User: The target is a DUF4142 domain-containing protein from Sphingomonadales: MKKLHLILGFTSALALSACGGNETTTTTTNTVTTDNGVVVPADANLADNALTTGEPLSPAQKFVNEVGASDYFEVEAGKIAQDKAKAQTLKDFGKLMVEHHNASTEKLKTAAGKASPVIAPNPALNTEQEANLEALRQADDAAFDALYKTQQVAAHEKALAAVKAYAAGGEVAELKAFAKEAEKVVQAHLTKIKSL

The starting binder is a nanobody: QWQLVESGGGLVQAGGSLRLSCTASGFTLEIAYDAWYRQTAGNEREWVAFILPDGITGYAKSVKGRFTISRDNAKNTVYLQMNSLKPEDTAVYYCATMAKDSSGIWNLHWGQGTPVTVSS

Structure prediction before any mutation:
């Protein structure tokens, strides 16, 4: 099953493109929270830093980085919800987010790896995603469920717009196919979270 | 686009109170929530409180019982009442709004920040 997250702009951990666009960048989970568009890359190539020192990222590279970051955000938020949500339906939704967005990340890697030239995901959480996770970790029991639901609606509406745009106008066929499938999954998640 | 301006910061003695204001202007299609964050030098921004449009609020453990977030919709203003201030509350305070712009895209908007210093 596939999931696609709401995508926000990043600034990068490094990606030094040494080899004609076939650079492979491994992203770890050691992201550092950033503020106000300042990005402190842990292991991800963040768009703000990359744009100031190198070639502009292609639309495909931007899409892959944004989807990867959104998947990571949804996995972390889903883990928190499984622990902290009061409503069992929201705990179950959090579990679904962990499962589906881990699967989405694997499918994204496969689609990006078939691109010519090959695209390696280089995701990093952006300032908004870090702020949202911090709020979930700190929210008290009375507020958690409403906050999580509100964040998930906003995140999935943003993700839906992003995958629709890439499915319609993207330049890499394998990623367009990924985006078309992701659109269906994101819509299903959005419908589900709104019903809870 | 949605713009936020904080005010009300300053120097206060431990045990004192301050009220921060965050006044919004511009256009938005929808607001998901308003929040306050704070930041000390060399550290990441720390969430403090949020308020939803329906009035549901939440607080970080470190401020719960001492801080109150509220919103005046007629004035497009969010408040943070800070009571029983401690030296560890010293930070730059930022308001933030998750708002949907005219293109239907959600973004987290930030103010410029208002510094608060709590002296012992």
């Amino acid at each position: 099953m596939k999931k696609l997250h709401l995508i926000l702009g990043f600034t990068s951990a490094l990606a030094l493109s040494a080899c004609g666009g076939n650079e492979t960048t491994t992203t770890t989970t050691n992201t550092v929270t950033t503020d106000n568009g300042v990005v402190v890359p842990a292991d991800a190539n963040l768009a703000d830093n990359a744009l100031t020192t190198g070639e502009p990222l292609s639309p495909a590279q931007k899409f892959v980085n944004e989807v990867g970051a959104s998947d990571y955000f949804e996995v972390e938020a889903g883990k928190i919800a499984q622990d902290k949500a009061k409503a069992q339906t929201l705990k179950d939704f959090g579990k679904l987010m962990v499962e589906h967005h881990n699967a989405s990340t694997e499918k994204l890697k496969t689609a990006a790896g078939k691109a010519s030239p090959v695209i390696a995901p280089n995701p990093a959480l952006n300032t908004e995603q870090e702020a949202n996770l911090e709020a979930l970790r700190q929210a008290d029991d009375a507020a958690f469920d409403a906050l999580y639901k509100t964040q998930q609606v906003a995140a999935h509406e943003k993700a839906l717009a992003a995958v629709k745009a890439y499915a319609a106008g993207g330049e890499v066929a394998e990623l367009k196919a990924f985006a078309k499938e992701a659109e269906k999954v994101v819509q299903a998640h959005l419908t589900k979270i709104k019903s809870l | 686009q949605w713009q936020l301006v904080e005010s009300g910061g300053g120097l206060v003695q431990a045990g004192g109170s301050l009220r921060l204001s965050c006044t919004a202007s511009g256009f938005t299609l929808e607001i998901a929530y308003d929040a306050w964050y704070r930041q000390t030098a060399g550290n990441e921004r720390e969430w403090v409180a949020f308020i939803l449009p329906d009035g549901i609020t939440g607080y970080a453990k470190s401020v719960k019982g001492r801080f109150t977030i509220s919103r005046d919709n007629a004035k497009n203003t969010v408040y943070l009442q800070m009571n029983s201030l401690k030296p560890e509350d010293t930070a730059v305070y930022y308001c933030a709004t998750m708002a949907k712009d005219s293109s239907g895209i959600w973004n987290l908007h930030w103010g410029q920040g208002t510094p608060v210093t709590v002296s012992s």

Numbering each chain sequentially, how does the nanobody sit?

Model: It lies across a mostly helical surface. From its framework, Tyr37 and Trp110 meet target Ala131, Trp47 covers the stretch around target Ala135, and Lys64 forms a salt bridge with target Asp140. From its loops, Tyr33 hydrogen-bonds to target Asn132, Phe50 rests on target Ala143 and Leu147, and CDR3 reaches target Glu128, Glu157 and Lys158. All structures here are computed, so every binding effect is a prediction rather than a measurement.

User: Does the A32I/M98F variant retain less predicted affinity than the start?

Model: Yes, it is predicted to retain less. Binder Ala32 grazes target Thr150, and binder Met98 lies against target Glu128. With both enlarged, no reliable pose emerges. Crowding is plausible, but either mutation could be responsible. The start remains the incumbent.

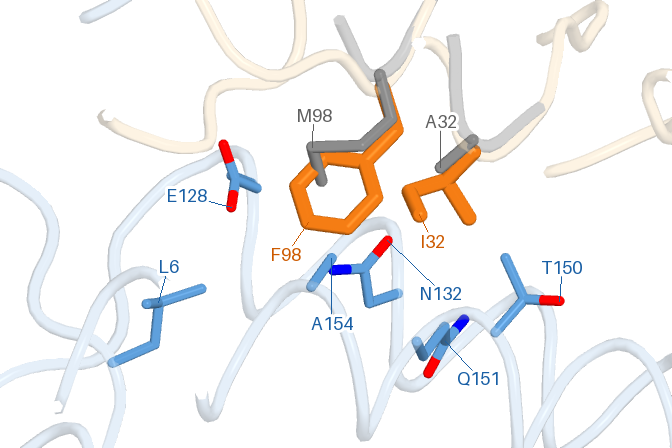
A32I/M98F near target Glu128 and Thr150, with old side chains gray, new ones orange and target residues blue. Only one of the repeated predictions is pictured each time, with dashes for its possible hydrogen bonds; the text goes by what most predictions agree on, which may be fewer bonds.

User: How does L52Y/Y59R look for binding?

Model: Poor; predicted binding deteriorates. Binder Leu52 lightly touches target Ala146 and Thr150, while binder Tyr59 skims target Gln138 through Asp140. Arginine might seem suited to that aspartate, but the variant cannot be placed confidently, and such faint contacts do not explain why.

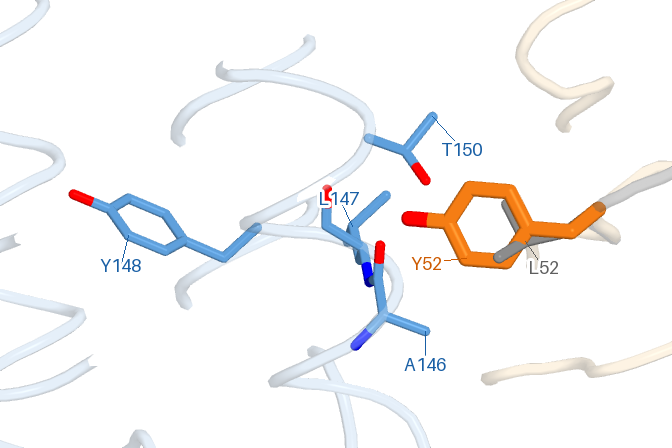
L52Y beside target Ala146, Leu147 and Thr150.

User: Rank Y33T/W106F against the incumbent: which is expected to bind more strongly?

Model: The incumbent is predicted to be stronger. Binder Tyr33 engages target Asn132 and Thr150, while binder Trp106 covers target Ala154, Glu157 and Lys158. Threonine has less reach, and phenylalanine lacks tryptophan's ring hydrogen-bond donor. Either could account for the variant's uncertain placement.

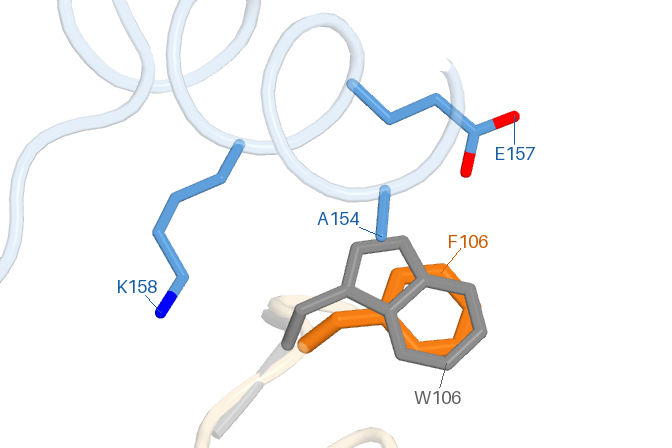
W106F beside target Ala154, Glu157 and Lys158.

User: Should F50R/L52A be considered a gain-of-binding variant?

Model: No, it loses predicted binding and has no dependable pose. Arginine would bring charge to where binder Phe50 meets nonpolar target Ala143 and Leu147, while alanine shortens the binder's reach toward target Ala146. Both may cost hydrophobic contact.

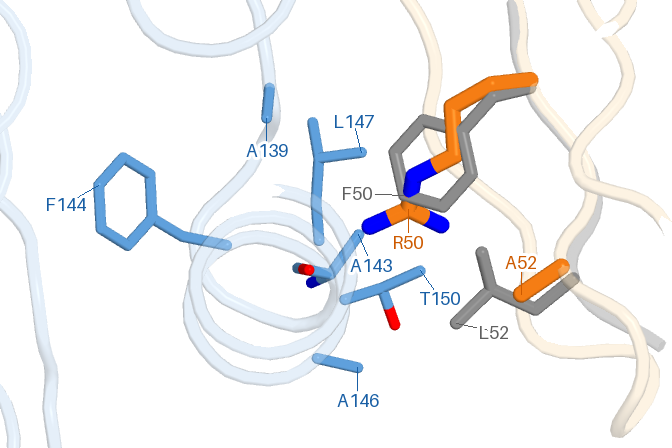
F50R/L52A near target Ala143, Ala146 and Leu147.

User: Is W106G/N107S expected to retain less affinity than the incumbent?

Model: No, it is predicted to hold more, and becomes the incumbent. Binder Gly106 gives up tryptophan's packing and hydrogen bonds, and Ser107, like the asparagine, only brushes target Glu128 and Lys158. However, binder Ile105 now settles against target Lys158, and binder Glu30 no longer sits near the like-charged target Glu157. A more flexible loop may permit this, though binder Met98 loses its packing against target Glu128.

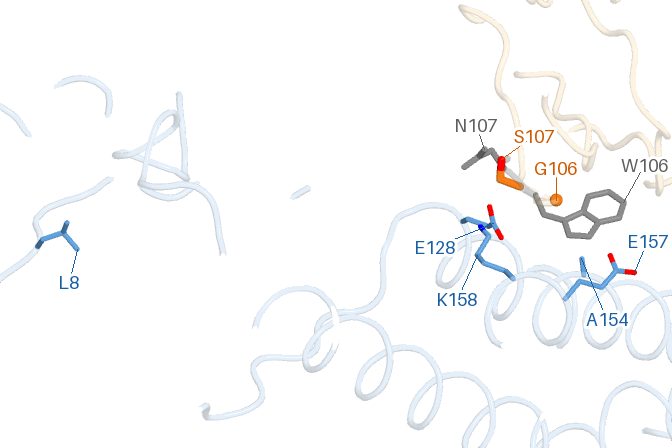
W106G/N107S with target Glu128, Glu157 and Lys158.

User: How does Y59F/I105N look?

Model: Very poor; modeled binding falls sharply, leaving no trustworthy pose. Binder Tyr59 loses its hydroxyl at the interface's edge, and binder Ile105, which lies against target Lys158 and Ala161, turns polar. Losing that packing seems the likelier cause, but the pair cannot establish it.

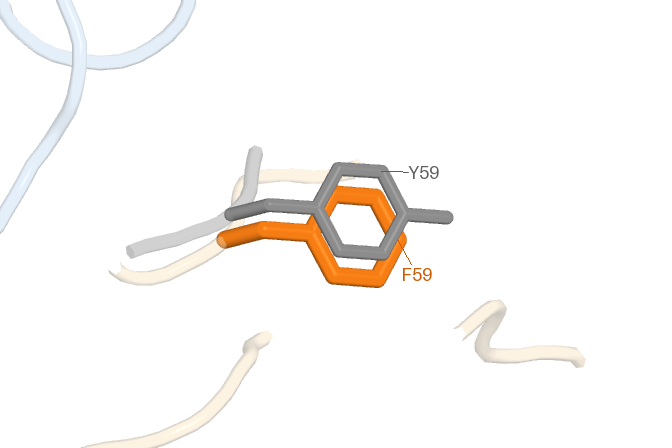
Y59F, with no target residue close enough to draw.

User: Which ranks higher, Y33Q/L108K or the incumbent?

Model: The incumbent, by a wide predicted margin. Glutamine removes the binder's ring beside target Asn132 and Thr150. Binder Leu108 holds target Glu128 through packing and a backbone hydrogen bond. Lysine could in principle pair with that glutamate, but no convincing complex supports this.

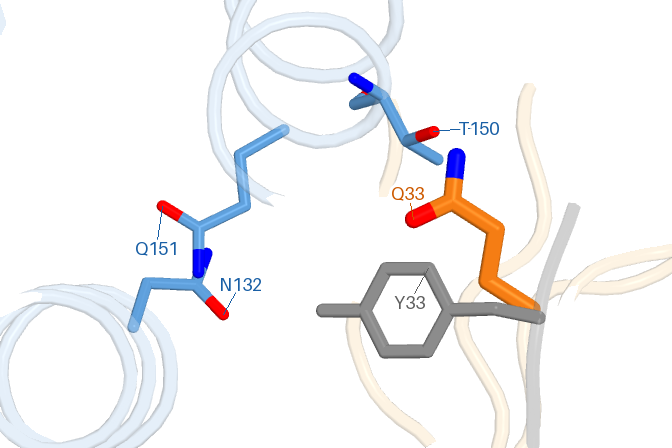
Y33Q near target Asn132, Thr150 and Gln151.

User: Does L108Y count as a gain?

Model: No, it loses predicted binding. Binder Tyr108 still leans on target Glu128 and adds a hydrogen bond to target Asn132. But the backbone bond to Glu128 disappears, as does binder Ile105's packing against target Lys158, suggesting that the larger ring displaces the loop.

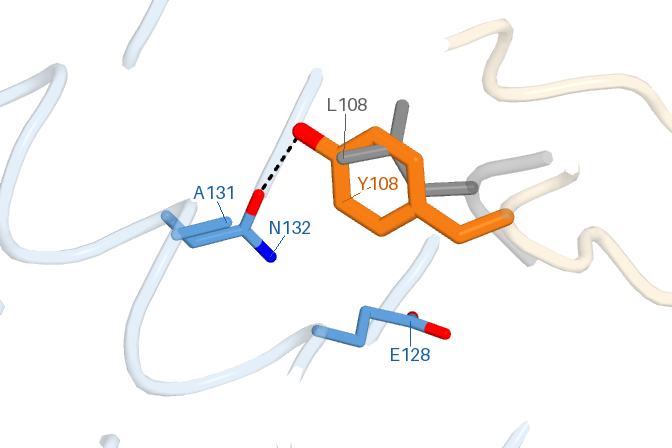
L108Y with target Glu128, Ala131 and Asn132.

User: Does Y33N retain less modeled affinity?

Model: Yes, far less is predicted, and its placement is unresolved. Asparagine can form hydrogen bonds, but probably cannot span target Asn132 and Thr150 as binder Tyr33 does. This single mutation shows that the tyrosine matters in its own right.

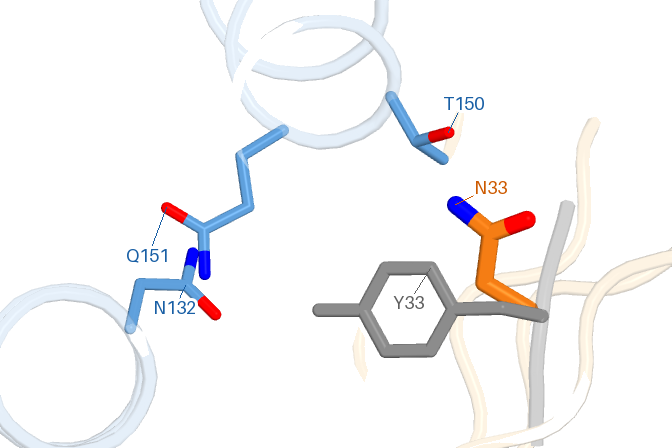
Y33N beside target Asn132 and Thr150.

User: How does A32V look for binding?

Model: Very promising: predicted binding improves greatly, making this the incumbent. Binder Val32, like alanine, only grazes target Thr150. Elsewhere, binder Tyr59 gains a backbone-to-backbone hydrogen bond with target Asp140, and binder Met98 shifts from target Ala154 to Glu128. Valine may subtly reseat the nanobody; its own contact does not explain so large a gain.

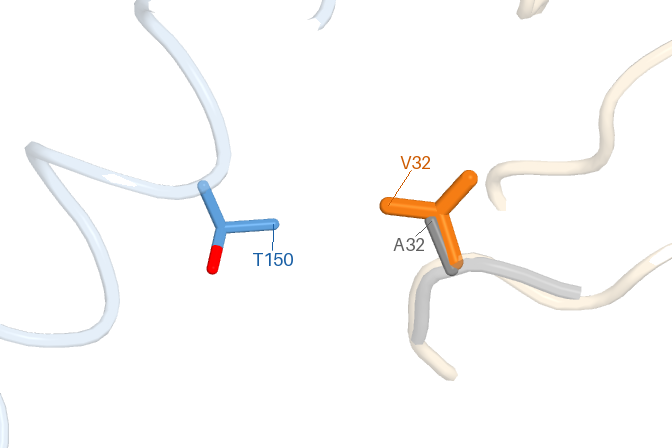
A32V next to target Thr150.

User: Rank F50M/T57I against the incumbent.

Model: The variant is predicted to be stronger and is carried forward. Binder Met50 keeps phenylalanine's contacts with target Ala143 and Leu147, while binder Ile57 brushes target Asp140 and Ala142 as well as Ala143. Binder Val32 and Tyr33 now press against target Thr150 and Leu147, respectively.

That closer nonpolar fit may outweigh the costs. Binder Tyr33 loses its bond to target Asn132, target Asp140 loses the backbone-to-backbone bond and its packing with binder Lys64, and binder Glu44 approaches the like-charged target Glu134. Neither mutation can be credited alone.

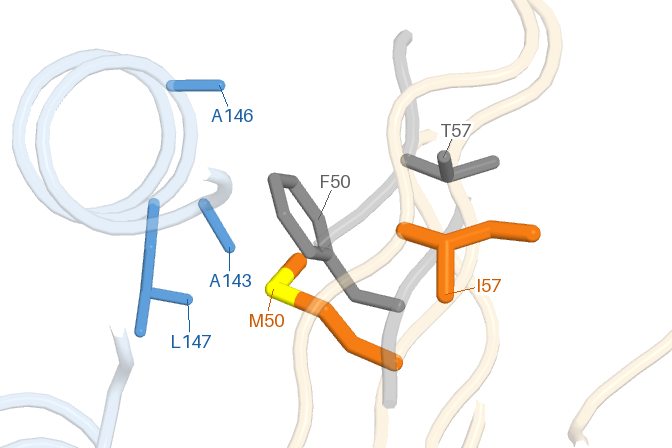
F50M/T57I with target Ala143, Ala146 and Leu147.

User: Should M50D/I56V be considered a gain of binding?

Model: No, the predicted loss is large. The pose changes: binder Asp50 forms a salt bridge with target Lys192, and binder position 56 leaves target Ala146 to skim Asp92 and Lys95. The nonpolar patch that methionine covers probably disfavors a buried charge, though the shorter valine may contribute.

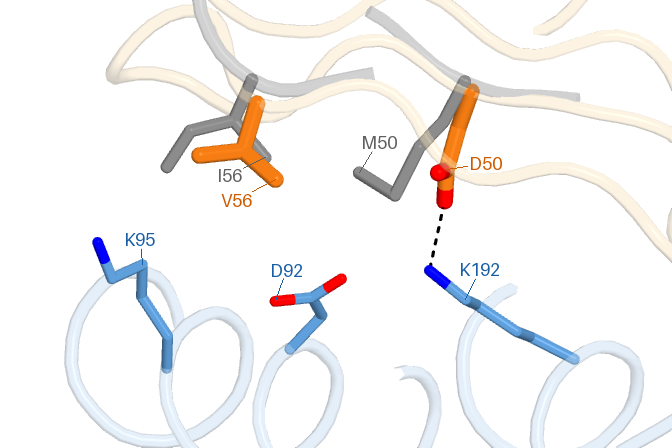
M50D/I56V with target Asp92, Lys95 and Lys192.

User: Does L108G retain less computed affinity?

Model: Yes, much less is predicted, with no settled pose. Glycine could still make a backbone bond to target Glu128, but it removes binder Leu108's packing and may loosen the loop that presents that bond.

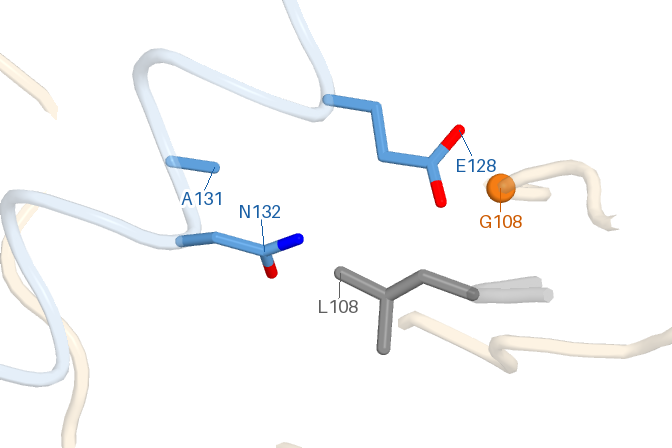
L108G near target Glu128, Ala131 and Asn132.

User: How does I105N/G106D look?

Model: Very poor; predicted binding drops steeply, and the complex is uncertain. In the incumbent, target Lys158 lies against binder Ile105 and hydrogen-bonds to binder Gly106's backbone. Aspartate offers a complementary charge, but the pair sacrifices nonpolar surface and backbone freedom, either of which may matter more.

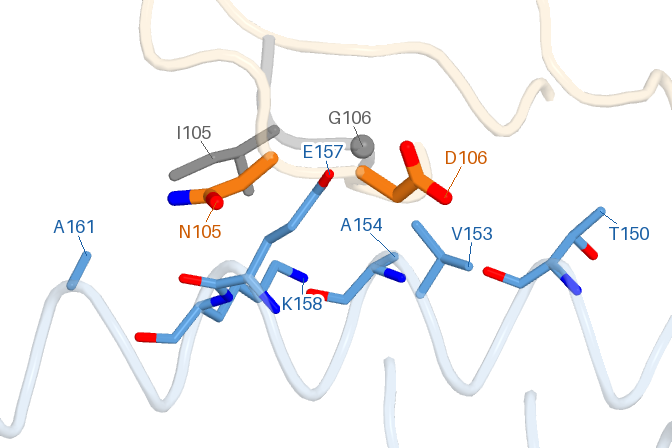
I105N/G106D near target Glu157, Lys158 and Ala161.

User: Which is modeled to bind more strongly, G58N/G106R or the incumbent?

Model: The incumbent is predicted to be far stronger, and the variant finds no clear seat. Binder Gly58 skims target Asp140 and Ala143, while binder Gly106 bonds to target Lys158. Adding a side chain at either site could crowd the interface or reshape a loop.

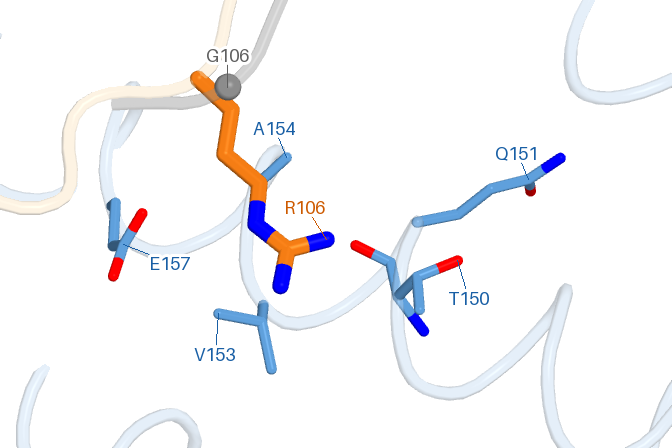
G106R near target Thr150, Ala154 and Glu157.

User: Is Y59K/G106Y a gain-of-binding variant?

Model: No, it loses heavily in the predictions and lacks a reliable pose. Binder Tyr59 and Gly106 use their backbones to bond to target Asp140 and Lys158, respectively. The new side chains may disturb that geometry, although their effects cannot be separated.

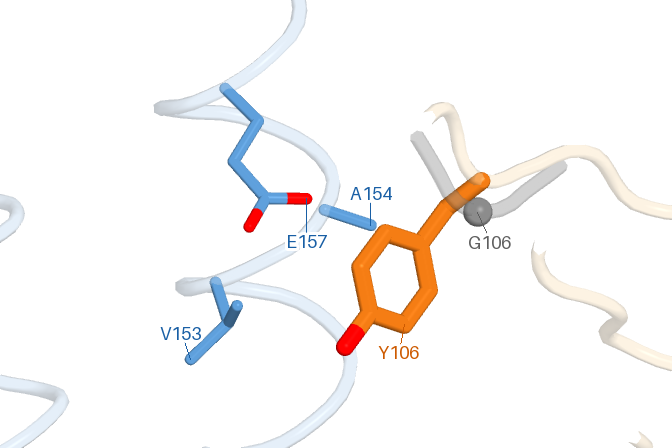
G106Y beside target Val153, Ala154 and Glu157.

User: Does Y33R retain less predicted affinity than the incumbent?

Model: Yes, far less is expected, with no secure placement. In the incumbent, binder Tyr33 rests on target Leu147. A flexible, charged arginine is probably a poor substitute for a ring against that nonpolar side chain.

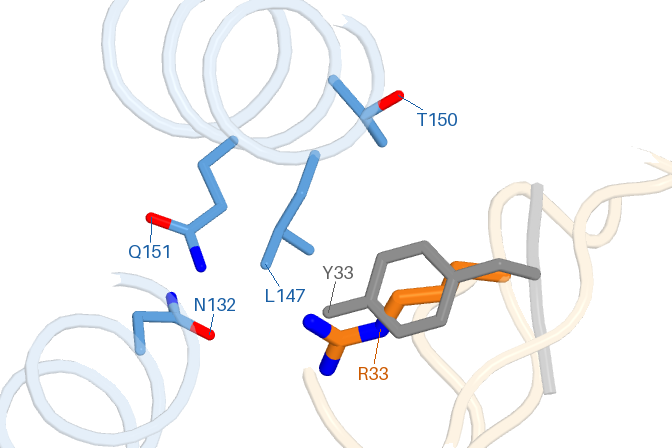
Y33R with target Asn132, Leu147 and Thr150.

User: Which design is best overall?

Model: The one carrying A32V/F50M/T57I/W106G/N107S, predicted to bind far better than the start, with a confidently modeled interface: QWQLVESGGGLVQAGGSLRLSCTASGFTLEIVYDAWYRQTAGNEREWVAMILPDGIIGYAKSVKGRFTISRDNAKNTVYLQMNSLKPEDTAVYYCATMAKDSSGIGSLHWGQGTPVTVSS

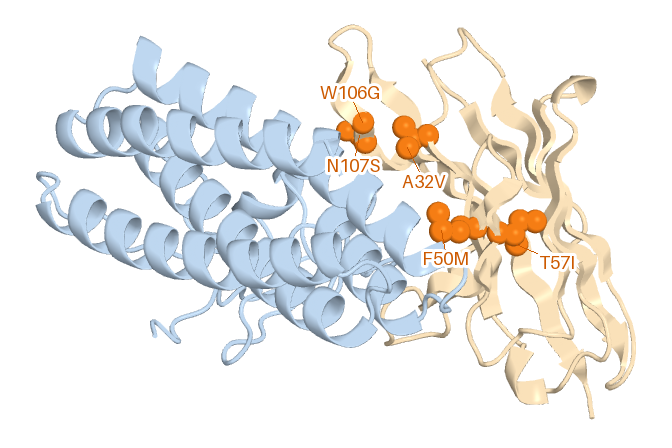
The whole final complex, with the target pale blue, the binder pale orange and side chains that differ from the start as orange spheres.

User: What does this target want from a binder?

Model: The predictions favor nonpolar cover over target Ala143, Ala146, Leu147 and Thr150, supplied by binder Val32, Tyr33, Met50, Leu52 and Ile56. Single mutations give the clearest support to valine at 32, tyrosine at 33 and, against target Glu128, leucine at 108.

Around target Lys158, paired mutations suggest keeping the binder's hydrophobic Ile105 beside small Gly106 and Ser107, both of which hydrogen-bond to that lysine. Binder Tyr59 and Lys64 hold target Asp140, and the binder's aromatic Tyr37, Trp47 and Trp110 cover target Ala131 through Ala139, though no variant tests the framework.

The predictions disfavor charge at binder positions 33 and 50, a polar residue at 105, bulky or charged replacements for Gly106, and either a ring or glycine at 108. A nearby opposite charge on the target is not enough reason to give up packing or a backbone hydrogen bond.